# Designing a minibinder against YtxJ

The starting design was a 93-residue minibinder with three helices, for which modelling found no dependable position on the target. That target was the bacillithiol system redox-active protein YtxJ from an Acidobacteriaceae bacterium, possibly a single domain of it.

Target sequence: MFRWGRTEAQNVPELTTVQDYEALLSRDLAIVFKHSPACVGSWLAHATVSQFLKSQPETAVYLVCVRRHRDLSRHIADHTGVQHASPQVLVFRKGQVVKTASHDQITPELLASVRESV

Starting design: SSNSDEEVAKYIEILKEIAEEMEEVIEKYKERLEDDDDDDDDDDEEEKMEELEAQAKNVKEIIKAVQKKPDPELAKTFAEIFVKAFKDFIDDN

Predicted starting complex, target first:
């Protein structure tokens, strides 16, 4: 199987099941990044998210491949009420979405802002 | 922070080499389909080659984006991402 999502576990680990998604919701801070391998803009966002995770390696950051795990992507949109987009970042605190960004809005400044409690 | 045009060019060259190797894999696959093996209708292998072709196209667009706004850390990050992705693709074959 030659899908990109499996090889991305070391840079941004992949989220593949609803159960693993729901387990994230108990974390103080979790970031879910919806990624489409078919879109150049999504790869640009992926690089930004990868650089953030390198600088903040203890942050729970997970990738959802929207092509490979379409049902999970839809479940997240239904659960959060956030309209689906890719690329898209959703920031969770204790299971609540506190920040979202799509496309050009996924910037280093946005990701740095999730460190909050300052 | 001093920018290094040579560092960006190094990573752009790596990205170009990856795109060329991806295209070479795709070309060899297409040559196998043109040979006298008519019943080789492997949907899984064809799907893999379509994904690889899309990624080669994405790498080329990323090269253009990096050339337009040179950033050594961004170029390095892309090179690392696609070197690993292509290496994993080869290892799975």

All structures and outcomes here came from computation, and none was checked by experiment. Each design was made from, and compared with, the best one so far, called the template. Residues belong to the binder unless identified as the target's.

## 1. F82K

The first substitution replaced F82, an aromatic residue in helix 3 with no assignable contacts, by a positively charged lysine. The result was a predicted loss. The binder still had no reliable placement, so contacts could not explain the difference, and the starting design remained the template.

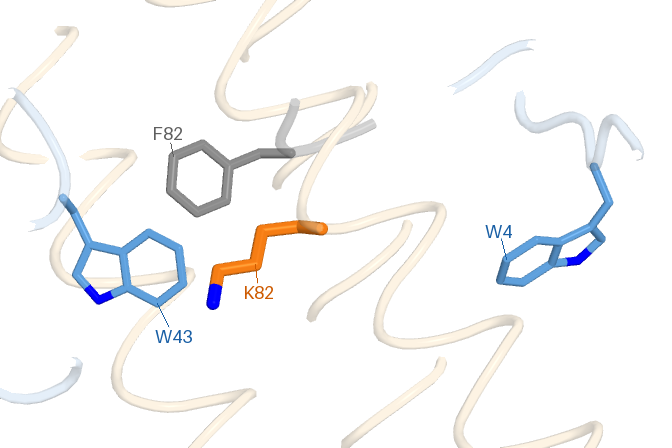
F82K near target W4 and W43, with the old side chain in gray, the new one in orange and target residues in blue. Each close-up shows one of several predicted models, with close polar atoms joined by dashes; the description keeps to bonds found in a majority of the models.

## 2. F82Y

The same phenylalanine became tyrosine, which keeps the ring and adds a hydroxyl. This too gave a predicted loss and was dropped. The binding position stayed uncertain, although both replacements being more polar hinted that position 82 preferred a purely hydrophobic side chain.

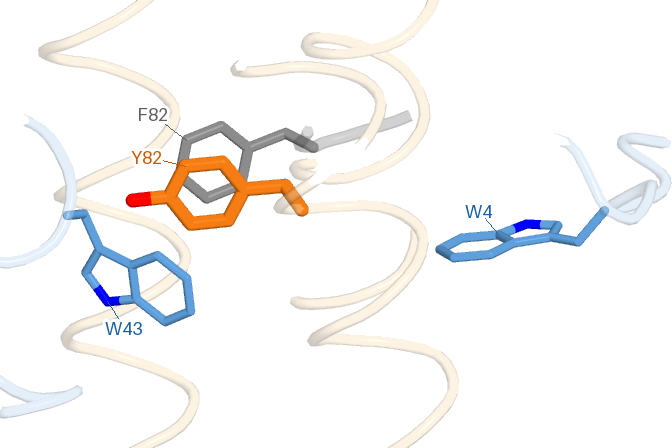
F82Y with target W4 and W43.

## 3. I81L

Neighbouring I81, also without known partners, was exchanged for its isomer leucine. A large predicted gain followed, and this design became the template. The binder now had a defined position, with L81 against W43, H46 and A47 on a target helix. Leucine branches farther from the backbone than isoleucine and is more favorable in helices, so it may have improved both the fit and the stability of helix 3.

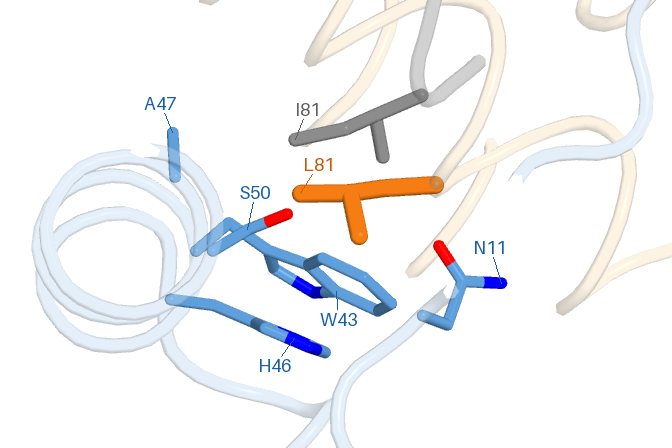
I81L with target N11, W43, H46, A47 and S50.

## 4. L81M and F86L

Two helix 3 residues changed together: L81, which lay against target W43, H46 and A47, and F86, which touched target W4. The design suffered a large predicted loss and was discarded. M81 and L86 kept the same partners, and E21 even reached target F2, so the contacts offered no explanation. Methionine's flexibility or the missing aromatic ring could have been responsible.

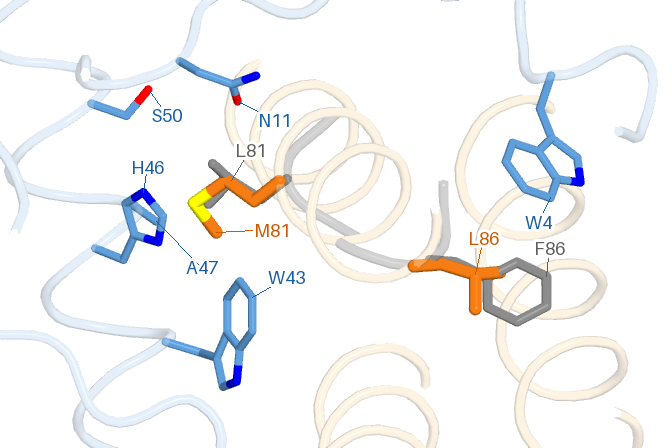
L81M and F86L with target W4, N11, W43, H46, A47 and S50.

## 5. E17M and F78Y

In helix 1, E17 lay against target R3 and formed a salt bridge with it, while F78 in helix 3 covered target L44 and A47. Replacing them with methionine and tyrosine brought a large predicted loss, leaving the template unchanged.

M17 touched target F2 and W4, but the salt bridge was gone. Y78 kept its partners, while I18 and E21 lost target W4 and L81 lost target W43. Removing a charge pair and placing a hydroxyl on a nonpolar patch were both plausible costs.

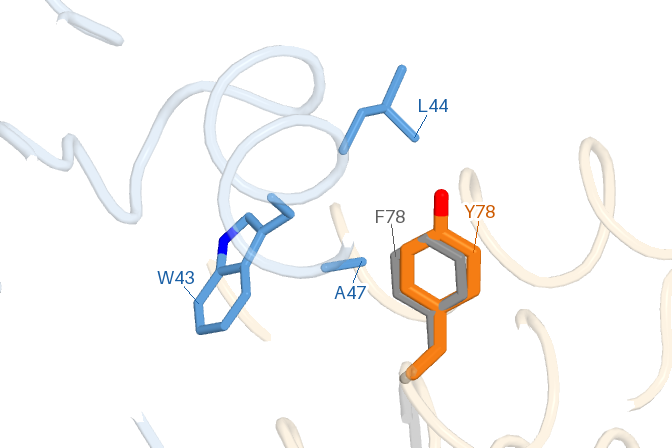
F78Y with target W43, L44 and A47.

## 6. I14Q and I18V

Of these two helix 1 isoleucines, I14 only grazed target T7, whereas I18 rested on target W4. The pair of substitutions produced a predicted loss and was not kept. Q14 merely brushed target W4, the shorter V18 made no lasting contact, and E21 also lost that tryptophan. Its large ring probably needed more hydrophobic cover than remained.

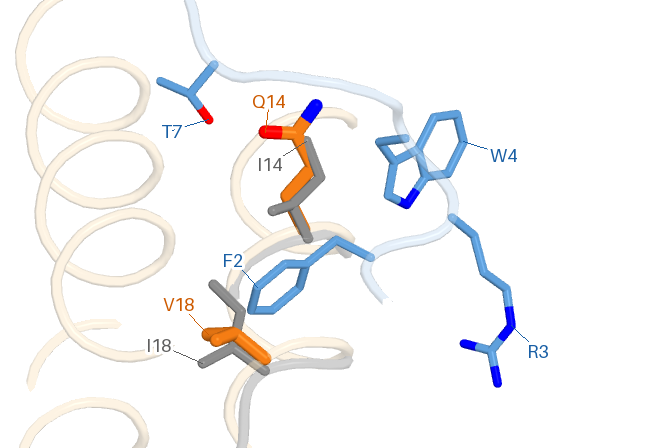
I14Q and I18V with target F2, R3, W4 and T7.

## 7. I62S and T77K

I62 in helix 2 sat against target V40 and L44. T77 in helix 3 touched target A47 and Q51 and hydrogen-bonded to the latter. With serine and lysine in their places, the predicted loss was large, and the template stood.

The binder no longer settled reliably on the target. Serine presumably left a hydrophobic patch uncovered, and lysine may have been too long for the threonine's site, but their effects could not be separated.

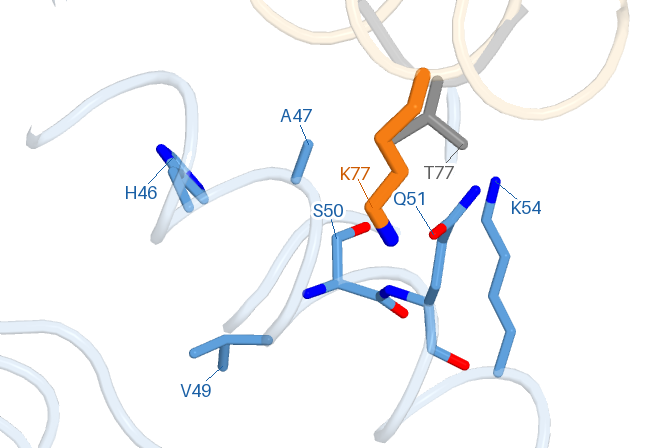
T77K laid onto the template's pose, with target H46, A47, V49, S50, Q51 and K54.

## 8. F78I and L81M

This design altered F78, which contacted target L44 and A47, and L81, which contacted target W43, H46 and A47. It was set aside after a large predicted loss.

M81 kept its partners, but I78 reached only target A47, and F86 lost target W4. New contacts from I62 to target W43 and from L74 to target A47 evidently did not compensate. Sharing L81M with design 4 made methionine suspect, though it was never tested alone.

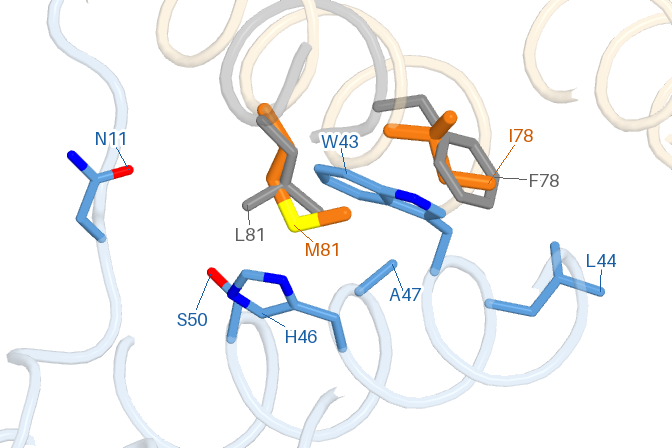
F78I and L81M with target N11, W43, L44, H46, A47 and S50.

## 9. T77M

Here T77 alone was replaced, exchanging its contacts with target A47 and Q51 for a longer side chain with no hydroxyl. The outcome was a large predicted loss, and threonine was retained. The binder's placement became uncertain again, suggesting that this site depended on a compact residue, the hydrogen bond to target Q51, or both.

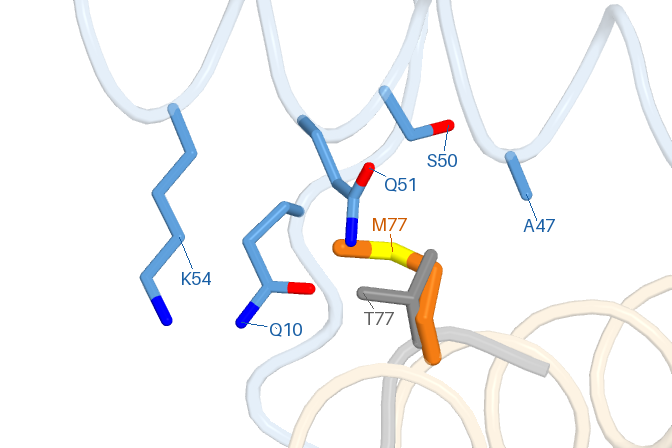
T77M with target Q10, A47, S50, Q51 and K54.

## 10. N58L and A79Q

N58 in helix 2 hydrogen-bonded to the backbone of target P37 and touched target V40 and W43. A79 in helix 3 made only glancing contact with target T7. Substituting both led to a predicted loss, so neither change was carried forward.

L58 lay against target A38, C39 and V40 but could not make the backbone hydrogen bond. Q79 bonded to target T7 and F78 reached target W43, while Q55 lost target W43 and I62 lost target V40. The new contacts may not have made up for a poorer seating of helix 2.

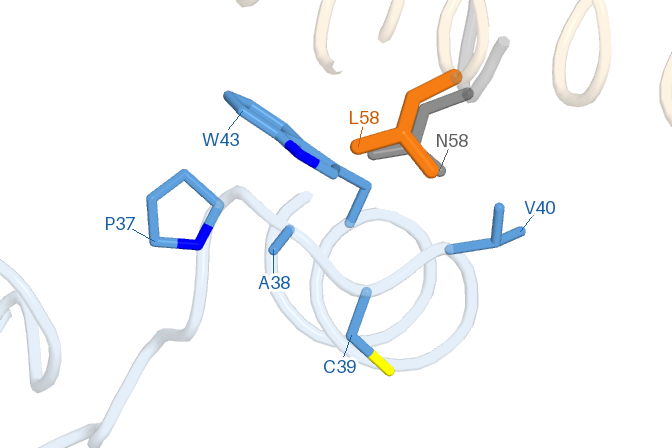
N58L with target P37, A38, C39, V40 and W43.

## 11. E21D, L81I and F82L

In the template, E21 of helix 1 touched target W4, L81 met target W43, H46 and A47, and F82 also leaned on target W43. The triple substitution incurred a large predicted loss and was abandoned.

D21 formed a salt bridge with target R3, and I81 and L82 kept their predecessors' partners. Helix 2 rearranged its contacts, and T77 lost its hydrogen bond to target Q51. Given design 3, the return to isoleucine was a likely cause, although the smaller residue at 82 may have contributed.

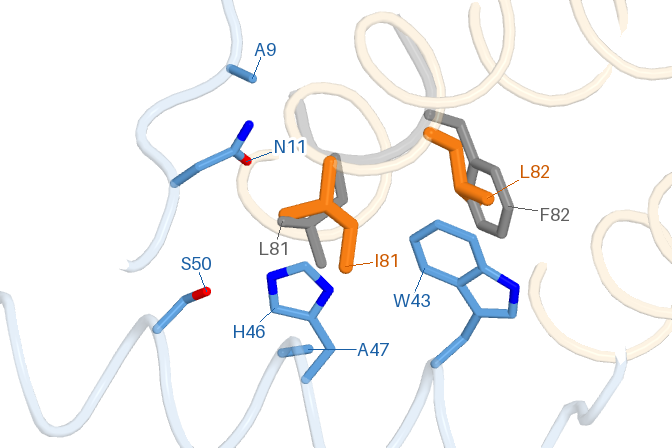
L81I and F82L with target A9, N11, W43, H46, A47 and S50.

## 12. T77N, F82D and K84Y

All three substitutions fell in helix 3, where T77 met target A47 and Q51, F82 met target W43, and K84 met target N11. A large predicted loss left the template in place. No dependable binding position survived. Aspartate at a hydrophobic site was a likely liability, as was removing T77, but no single substitution could be blamed.

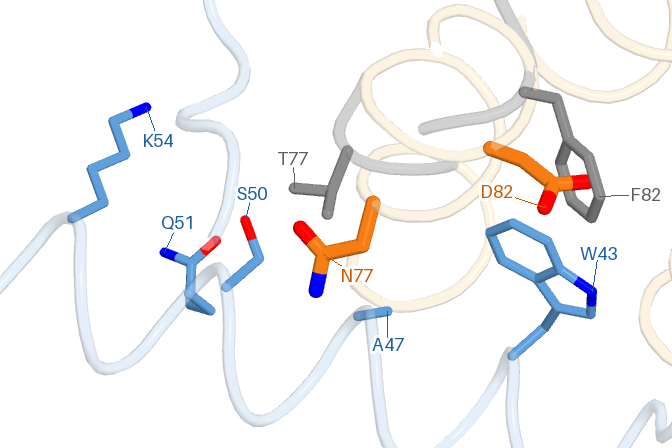
T77N and F82D with target W43, A47, S50, Q51 and K54.

## 13. E21D and A65I

E21, which touched target W4, was shortened to aspartate, and A65 in helix 2, which had no persistent target contact, was enlarged to isoleucine. Together they gave a predicted gain and defined a new template.

D21 formed a salt bridge with target R3 and a hydrogen bond to target W4, and E20 also paired with target R3. I65 reached target L44. Better charge pairing and added hydrophobic contact could each have helped.

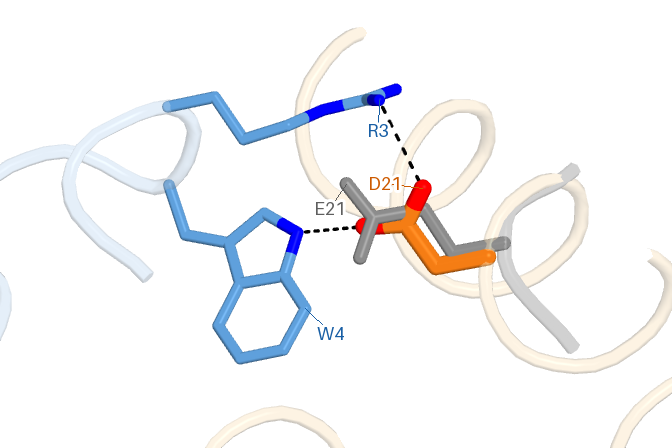
E21D with target R3 and W4.

## 14. N58S, K76E and F78L

N58 bonded to the backbone of target P37 and touched target V40 and W43. K76 in helix 3 had no steady partner, and F78 covered target L44 and A47. The combination yielded a predicted gain, and all three substitutions entered the template.

S58 preserved the backbone hydrogen bond, L78 lay against target W43 and A47, and E76 stayed out of contact. Elsewhere, I14 reached target W4, while E51 met target P37 and formed a salt bridge with target R68. Smaller residues at 58 and 78 may have let the helices seat better, though neither was tested alone.

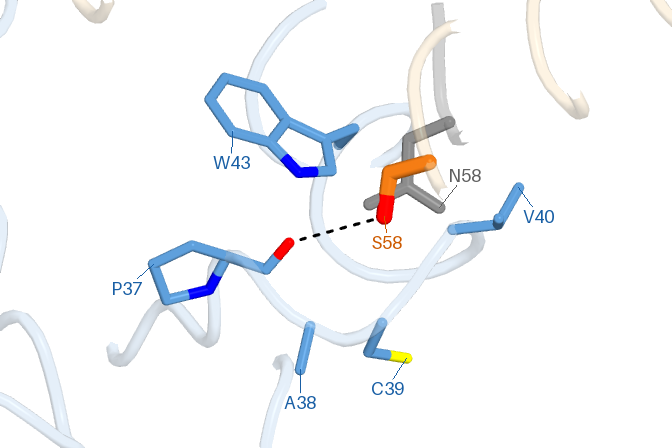
N58S with target P37, A38, C39, V40 and W43.

## 15. S2L

S2, at the start of helix 1, had no regular contact with the target. Changing it to leucine made essentially no predicted difference, and the template was kept. L2 also stayed clear of the target, which probably explained the tolerance. New contacts between K87 and target G5, including a backbone hydrogen bond, brought no evident benefit.

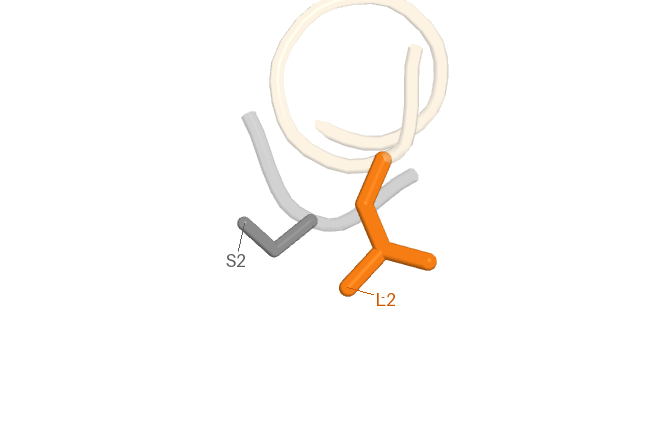
S2L, with no target residue close enough to be drawn.

## 16. D39G, E51D and E80D

D39 lay in a loop without steady target contacts. E51 in helix 2 touched target P37 and paired with target R68, and E80 in helix 3 touched target A9. The prediction was about level with the template, which was retained.

G39 remained uninvolved, D51 switched its salt bridge to target R67, and D80 kept target A9 while adding a backbone hydrogen bond to target T7. E47 paired with target R70, but I14 lost target W4. These exchanges seemed to balance out.

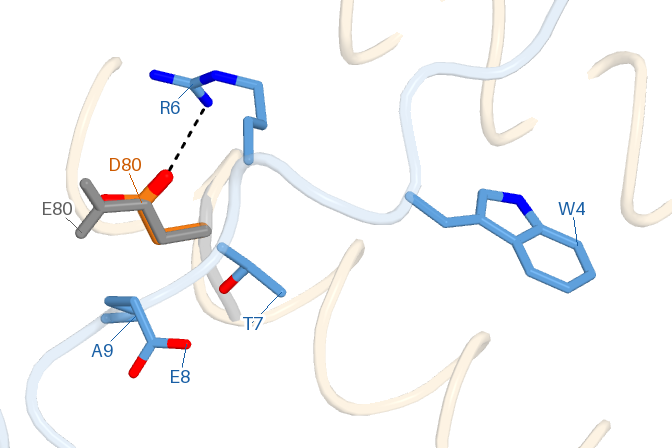
E80D with target W4, R6, T7, E8 and A9.

## 17. E61K and T77D

E61 in helix 2 rested on target V40, and T77 still held target A47 and Q51. Introducing lysine and aspartate caused a predicted loss, so the template did not change.

K61 still touched target V40. D77 kept the hydrogen bond to target Q51 and added a salt bridge to target K54, but lost threonine's packing. L78 gained target L44, and E80 traded target A9 for a salt bridge with target R6. Threonine's snug fit may have mattered more than extra charge pairs, though the charge reversal at 61 could also have hurt.

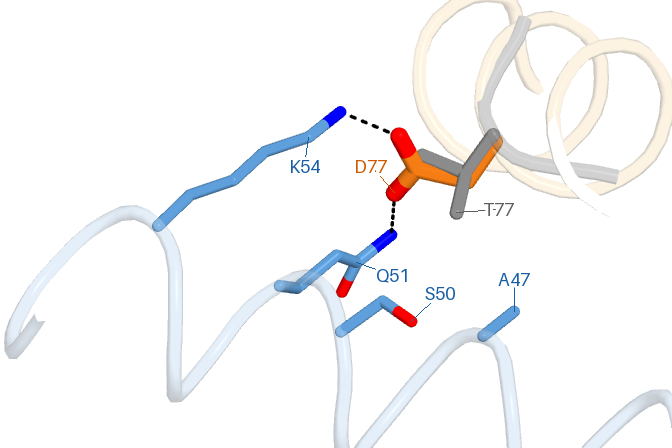
T77D with target A47, S50, Q51 and K54.

## The final design

Design 14 was the best overall, carrying E21D, N58S, A65I, K76E, F78L and I81L. It showed a large predicted gain over the start and a confidently modelled interface.

Final sequence: SSNSDEEVAKYIEILKEIAEDMEEVIEKYKERLEDDDDDDDDDDEEEKMEELEAQAKSVKEIIKIVQKKPDPELAETLAELFVKAFKDFIDDN

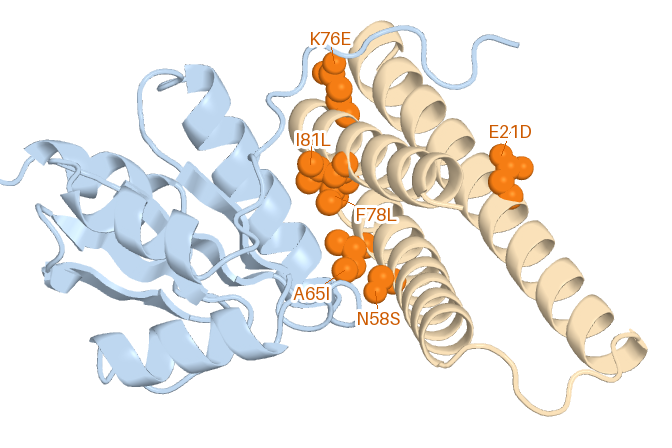
The final complex, with the target in pale blue, the binder in pale orange and side chains that differ from the start as orange spheres.

## What the target wants from a binder

The predictions favored hydrophobic cover for the target helix bearing V40, W43, L44, H46 and A47, supplied by I62, L78, L81 and F82. The clearest preferences were leucine over isoleucine at 81 and threonine at 77, where it both packed against target A47 and hydrogen-bonded to target Q51.

Around this core, the models favored a small hydrogen-bond donor at 58 for the backbone of target P37, and nonpolar residues such as I14 and V83 against target W4. Acidic residues at 21 and 51 suited target R3 and the R67–R68 pair, respectively. This evidence was weaker, since it came from combined substitutions or contacts alone.

The predictions argued against polar residues at 82 and long side chains at 77, and less directly against methionine at 81 or reduced hydrophobic bulk at 18 and 62. They also gave no reason to add contacts for their own sake, since several designs made new ones and still showed a predicted loss.